Client: The target is a DUF6922 domain-containing protein from Bacteroidota, or possibly one domain of it.

Target sequence: MYFGDYKNFPDVTLNPKLLWEFNLSDFDYSEMRDVVVQRVIERGWPKDWYFILNKYGVEGVKLAIKNLAYLNDKDMIFVSHQFNIPITSMKCYEKKQSVNHTGTPKHFNE

My starting antibody Fv: VH: QVQLQESGPGLVKPSQTLSLTCSFSGFSFTTGADDLGWIRQPSGKGLEWLAYINGLGSTLYNPSLKSRLTISKDTSKNQVSLKITSVTAADTAVYFCARDTREGLDYWGQGTLVTVSS VL: DIQMTQSTSSLSASVGDRVTITCRASQRIDGNLAWYQQKPGKAVKLLIYYAGNLQSGVPSRFSGSGSGTDYTLTISSLQQEDFATYFCQQDYSKYATFGQGTKLEIK

What does the site look like?

Consultant: It spans helices and loops, mixing the aromatic Trp20, Trp45 and Tyr70 with charged residues such as Lys17, Glu42, Arg43 and Lys47. Numbering is sequential along each chain. Binder residues carry VH or VL, and the rest are the target's. No affinity measurements lie behind this discussion: structures and outcomes alike are predictions. Each trial is compared with the parent, the best design so far.

Client: Would you expect VH D34E to loosen the binder's hold?

Consultant: No, it is predicted to tighten it, and the variant becomes the parent. This CDR-H1 residue only grazes Arg43, as either aspartate or the longer glutamate. VH Ala33 and VH Asp100 actually lose backbone hydrogen bonds to Arg43, so the contacts don't explain the gain.

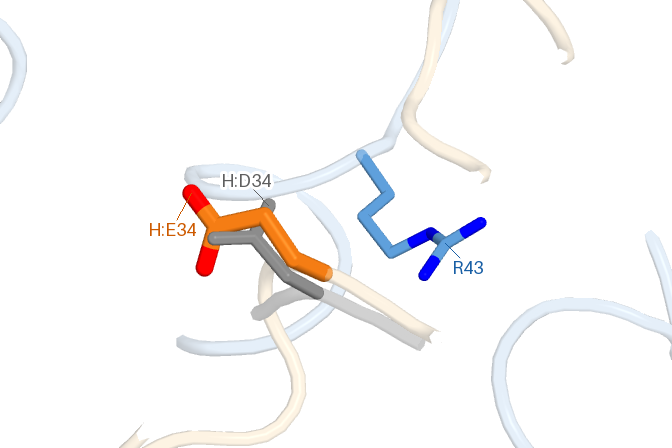
VH D34E beside target Arg43, with the old side chain gray, the new one orange and target residues blue. Throughout, dashed lines are the polar contacts of just the one model drawn; the text counts only contacts that most of the models share.

Client: Is VH G32R likely to gain or lose affinity?

Consultant: Likely to lose a great deal, by prediction, so the parent stays. VH Gly32 in CDR-H1 brushes Arg39, Glu42 and Arg43, whereas the variant has no reliable bound pose. A long, positive side chain may be hard to accommodate beside two target arginines.

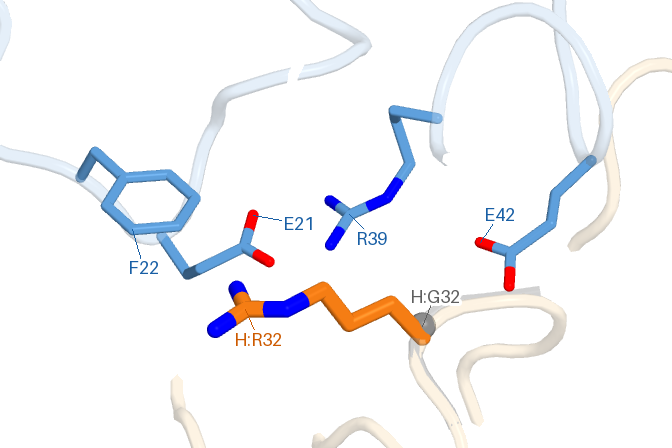
VH G32R overlaid on the parent's pose, near target Glu21, Phe22, Arg39 and Glu42.

Client: True or false: VH R102T/VL Y50L would boost affinity.

Consultant: False; predicted affinity falls sharply, and neither mutation is kept. In the parent, VH Arg102 in CDR-H3 hydrogen-bonds to the Ile41 backbone and lies against Arg43, Gly44 and Trp45, while VL Tyr50 in CDR-L2 also rests on Trp45. The variant cannot be placed with confidence. Both smaller side chains could leave Trp45 less covered, but their effects can't be separated.

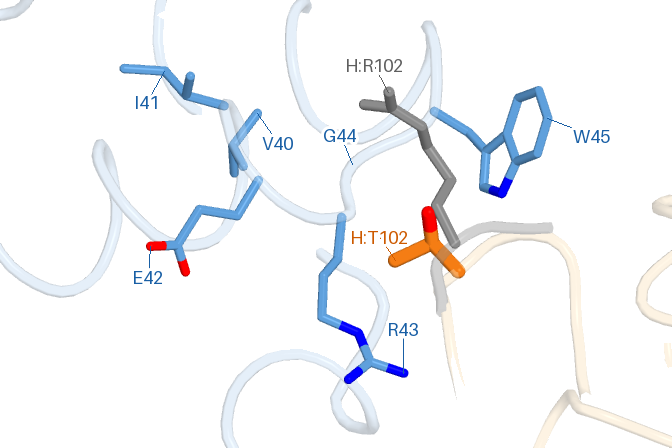
VH R102T overlaid on the parent's pose, with target Val40 through Trp45.

Client: Would VH G32E/VL Y92F loosen the hold?

Consultant: Yes, the predicted hold is far looser, with no trustworthy pose, and the parent stands. VL Tyr92 in CDR-L3 only skims Asn15 and Lys17 in the parent, and phenylalanine removes its hydroxyl. Variants with either charge at VH 32 now fare badly, which suggests a problem of size, although the VL mutation may contribute.

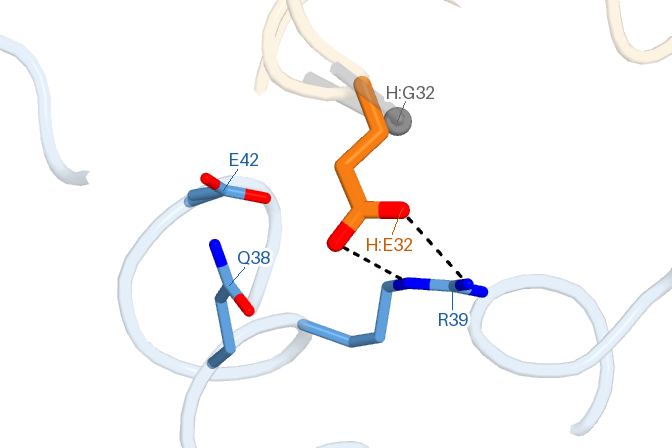
VH G32E near target Gln38, Arg39 and Glu42.

Client: Assess whether VH F29L/G32P gains or loses affinity.

Consultant: It is predicted to gain, and both mutations carry forward. Where glycine made glancing contact, VH Pro32 nestles against Arg39 and its backbone hydrogen-bonds to Arg43. VL Tyr92 also gains packing against Pro16 and a backbone-to-backbone hydrogen bond with Lys17. Compact, uncharged proline may steady the loop where longer side chains don't fit. VH 29 has no lasting target contact as either residue, but an indirect contribution remains possible.

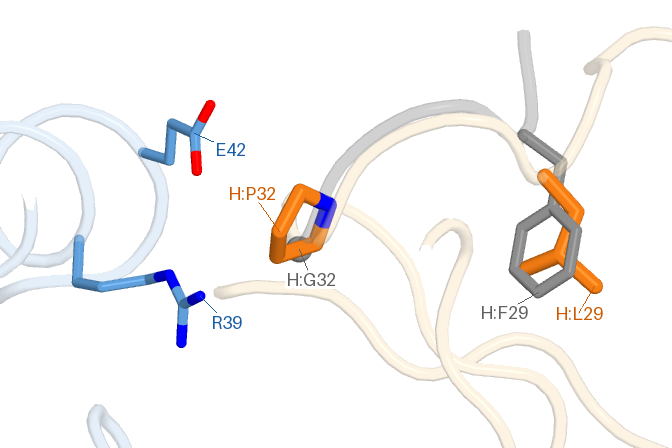
VH F29L/G32P with target Arg39 and Glu42.

Client: True or false: VH A33Y/R102L would raise affinity.

Consultant: False; computed affinity drops steeply, so the parent remains. VH Ala33 sits against Glu42, where tyrosine may be too bulky. Leucine at VH 102 cannot reproduce arginine's side-chain hydrogen bond to the Ile41 backbone. Either could be responsible, and the variant gives no dependable pose to inspect.

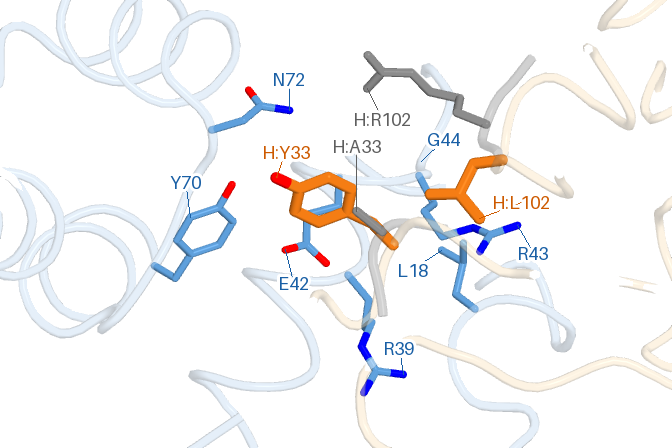
VH A33Y/R102L overlaid on the parent's pose, near target residues including Glu42, Arg43 and Tyr70.

Client: Would you expect VH D35L/L60Y to weaken the grip?

Consultant: Yes, the modelled grip is much weaker, the pose is uncertain, and the pair is dropped. VH Asp35 touches and hydrogen-bonds to Trp20 while forming a salt bridge with Arg43. Leucine is similar in size but can make neither polar interaction. VH Leu60 in CDR-H2 also leans on Trp20, so a larger tyrosine might add crowding.

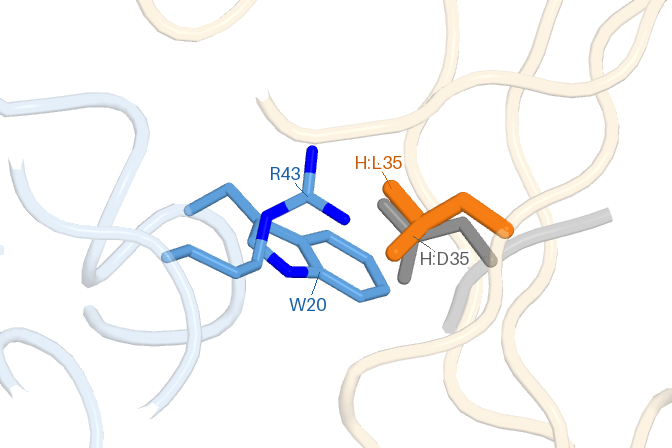
VH D35L with target Trp20 and Arg43.

Client: Does VH D35E alone gain or lose affinity?

Consultant: It is expected to lose heavily, leaving the parent in place. Glutamate keeps the charge and adds just one methylene, yet no convincing pose emerges. I infer that engaging Trp20 and Arg43 together depends on aspartate's exact reach. The same exchange is favorable next door at VH 34, so how conservative a mutation is depends on where it sits.

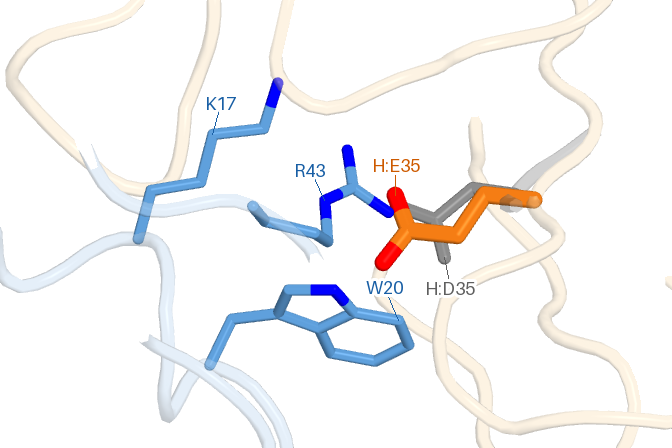
VH D35E overlaid on the parent's pose, with target Lys17, Trp20 and Arg43.

Client: True or false: VH T101G/L105F would boost affinity.

Consultant: True, predicted affinity goes up, and this is the new parent. Before and after, VH 101 only brushes Arg43 and VH 105 has no persistent target contact. The gains appear elsewhere: VH Tyr52 hydrogen-bonds to Lys17 and meets Trp20, and VH Arg102 adds a hydrogen bond to the Glu42 backbone. Flexible glycine and bulkier phenylalanine may reseat CDR-H3, though neither can be credited alone.

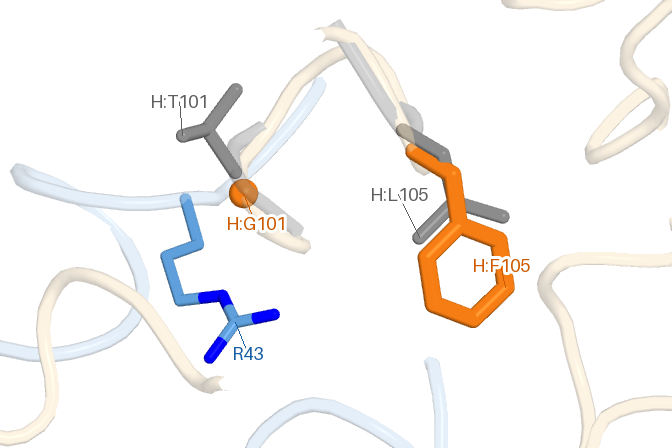
VH T101G/L105F with target Arg43.

Client: Would VH A33Y/E34Y loosen the hold?

Consultant: Yes, greatly in the prediction, so both are set aside. Large rings replace VH Ala33, against Glu42, and VH Glu34, at the edge of Arg43, and the binder's placement becomes unclear. Both variants containing VH A33Y fare badly, consistent with limited room there, but neither isolates it.

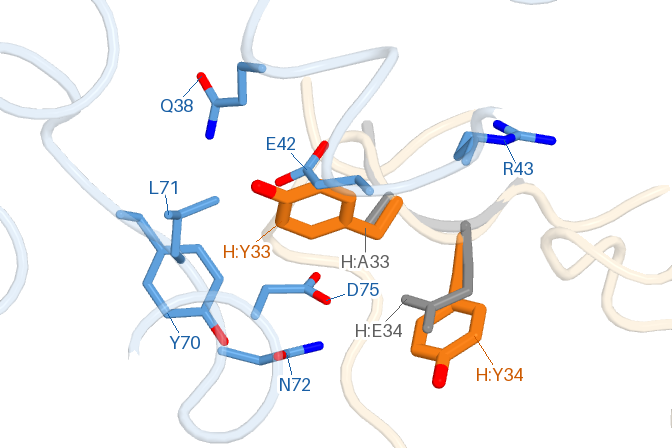
VH A33Y/E34Y overlaid on the parent's pose, near target residues including Glu42, Arg43 and Tyr70.

Client: Is VL D91Y likely to gain or lose affinity?

Consultant: A large loss is predicted, and the parent is unchanged. VL Asp91 in CDR-L3 lies against Lys17 and forms a salt bridge with it, while its backbone hydrogen-bonds to Asn15. The variant has no reliable pose. Tyrosine probably deprives Lys17 of a charge partner while adding unwelcome bulk.

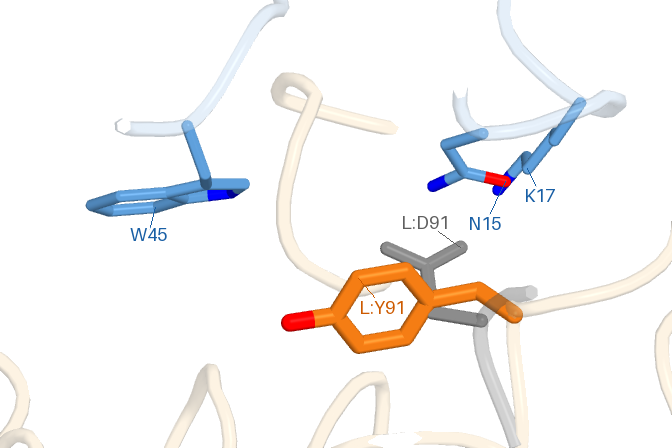
VL D91Y overlaid on the parent's pose, with target Asn15, Lys17 and Trp45.

Client: True or false: VH R102Q/VL S93D would improve affinity.

Consultant: False; modelled affinity is far lower, without a credible pose, and the parent stays. VH Arg102 by now hydrogen-bonds to the Ile41 and Glu42 backbones and forms a salt bridge with Asp75. Glutamine can donate hydrogen bonds but is shorter and neutral. VL Ser93 scarcely reaches Lys17, so I suspect the arginine's loss, without being able to exclude the new aspartate.

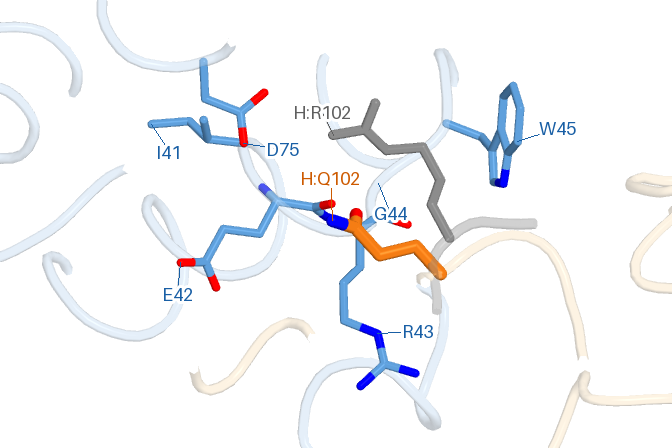
VH R102Q overlaid on the parent's pose, with target Ile41 through Trp45 and Asp75.

Client: Would you expect VH R102L/VL Y92T to loosen the hold?

Consultant: Yes, it is predicted to loosen severely, with no settled pose, and neither mutation is retained. Leucine lacks the arginine's charge and hydrogen-bonding tip. Threonine could keep VL Tyr92's backbone bond with Lys17, but probably covers less of Asn15 and Pro16. Every replacement of VH Arg102 so far fares badly, though always alongside another mutation.

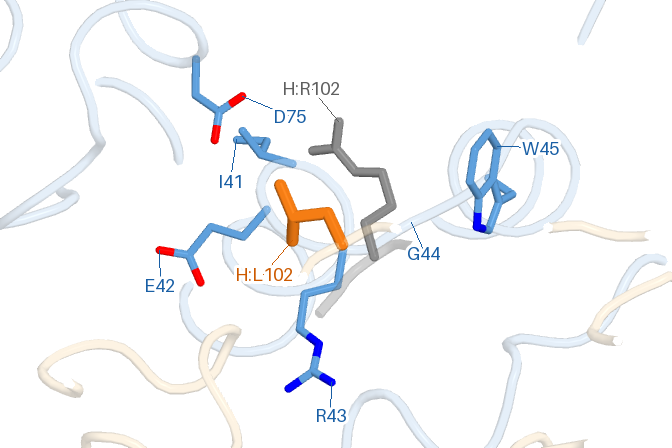
VH R102L overlaid on the parent's pose, with target Ile41 through Trp45 and Asp75.

Client: Assess VL G31E: gain or loss?

Consultant: A predicted gain in affinity, and it joins the parent. VL Gly31 in CDR-L1 has no stable target contact, whereas glutamate forms a salt bridge with Lys47, which also pairs with VL Asp30. VL Asp91 loses its packing against Lys17 but keeps the salt bridge. The added charge pair plausibly outweighs that cost.

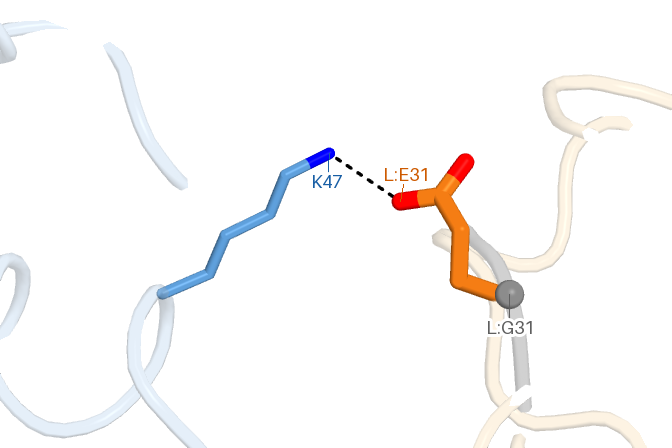
VL G31E with target Lys47.

Client: True or false: VH S58Y/VL Y50W would boost affinity.

Consultant: False; computed affinity goes far down, and the pair is discarded. The larger residues keep the same partners: Trp20 and Glu21 for VH 58 in CDR-H2, and Trp45 and Pro46 for VL 50. VH Asp100 regains its backbone bond to Arg43 and VL Asp91 its packing against Lys17, while packing is lost between VH Tyr52 and Lys17 and between VL Tyr92 and Asn15. That exchange doesn't explain so large a drop.

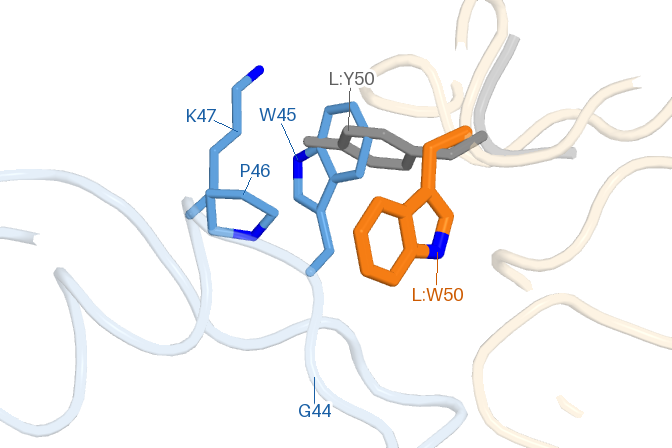
VL Y50W with target Gly44, Trp45, Pro46 and Lys47.

Client: Would VL Y50A weaken the hold?

Consultant: Yes, the predicted hold weakens, though less drastically, and the parent stands. Alanine still touches Trp45 but loses tyrosine's contact with Pro46, and VL Tyr92 comes away from Asn15. Contacts gained by VH Asp100, VH Arg102 and VL Asp91 apparently don't compensate. Tyrosine seems well sized to span both target rings.

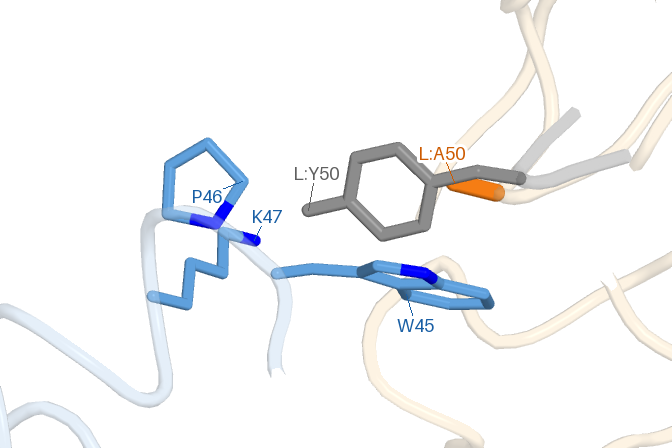
VL Y50A with target Trp45, Pro46 and Lys47.

Client: Is VH D100L/VL Y50R likely to gain or lose affinity?

Consultant: It is predicted to lose a lot, so neither carries forward. VH Asp100 in CDR-H3 forms salt bridges with both Lys17 and Arg43, which leucine merely grazes. VL Arg50 keeps Trp45 but loses Pro46, and the VL Glu31 bridge to Lys47 disappears, amid other shifts in packing. Removing an acid and adding a base probably both suit this positive surface poorly, though their shares are unknown.

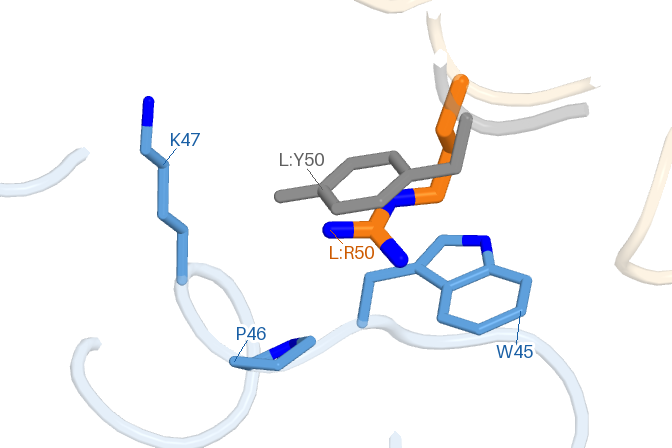
VL Y50R with target Trp45, Pro46 and Lys47.

Client: Which design ranks best overall?

Consultant: The one carrying VH F29L/G32P/D34E/T101G/L105F and VL G31E. It is predicted to bind far better than the start, with a confidently modelled interface.

Its sequence: VH: QVQLQESGPGLVKPSQTLSLTCSFSGFSLTTPAEDLGWIRQPSGKGLEWLAYINGLGSTLYNPSLKSRLTISKDTSKNQVSLKITSVTAADTAVYFCARDGREGFDYWGQGTLVTVSS VL: DIQMTQSTSSLSASVGDRVTITCRASQRIDENLAWYQQKPGKAVKLLIYYAGNLQSGVPSRFSGSGSGTDYTLTISSLQQEDFATYFCQQDYSKYATFGQGTKLEIK

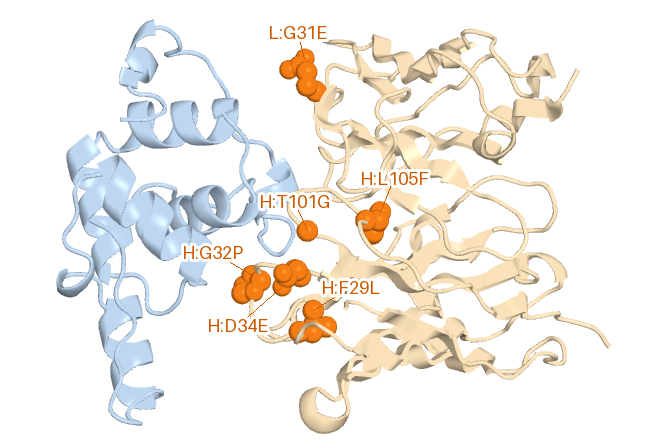
The whole final complex, with the target pale blue, the binder pale orange and side chains that differ from the start as orange spheres.

Client: What does this target want from a binder?

Consultant: The predictions favor acids facing its basic residues: aspartate at VH 35 for Arg43, at VL 91 for Lys17 and at VH 100 for both, with VL Asp30 and VL Glu31 at Lys47. They also favor arginine at VH 102, reaching Asp75 and the Ile41 and Glu42 backbones, although that evidence comes from paired mutations.

Around those charges, the best model has VL Tyr50 across Trp45 and Pro46, VL Tyr92 over Asn15 and Pro16, and VH Tyr52 and VH Leu60 against Trp20. Compact residues appear preferable in CDR-H1, with proline at VH 32 and alanine at VH 33, and the VH Gly101 and VH Phe105 pair seems to help indirectly.

The predictions argue against long or bulky side chains at VH 32 and 33, trimming VL Tyr50, and giving up salt bridges. At VH 35, even lengthening the acid by one carbon is disfavored.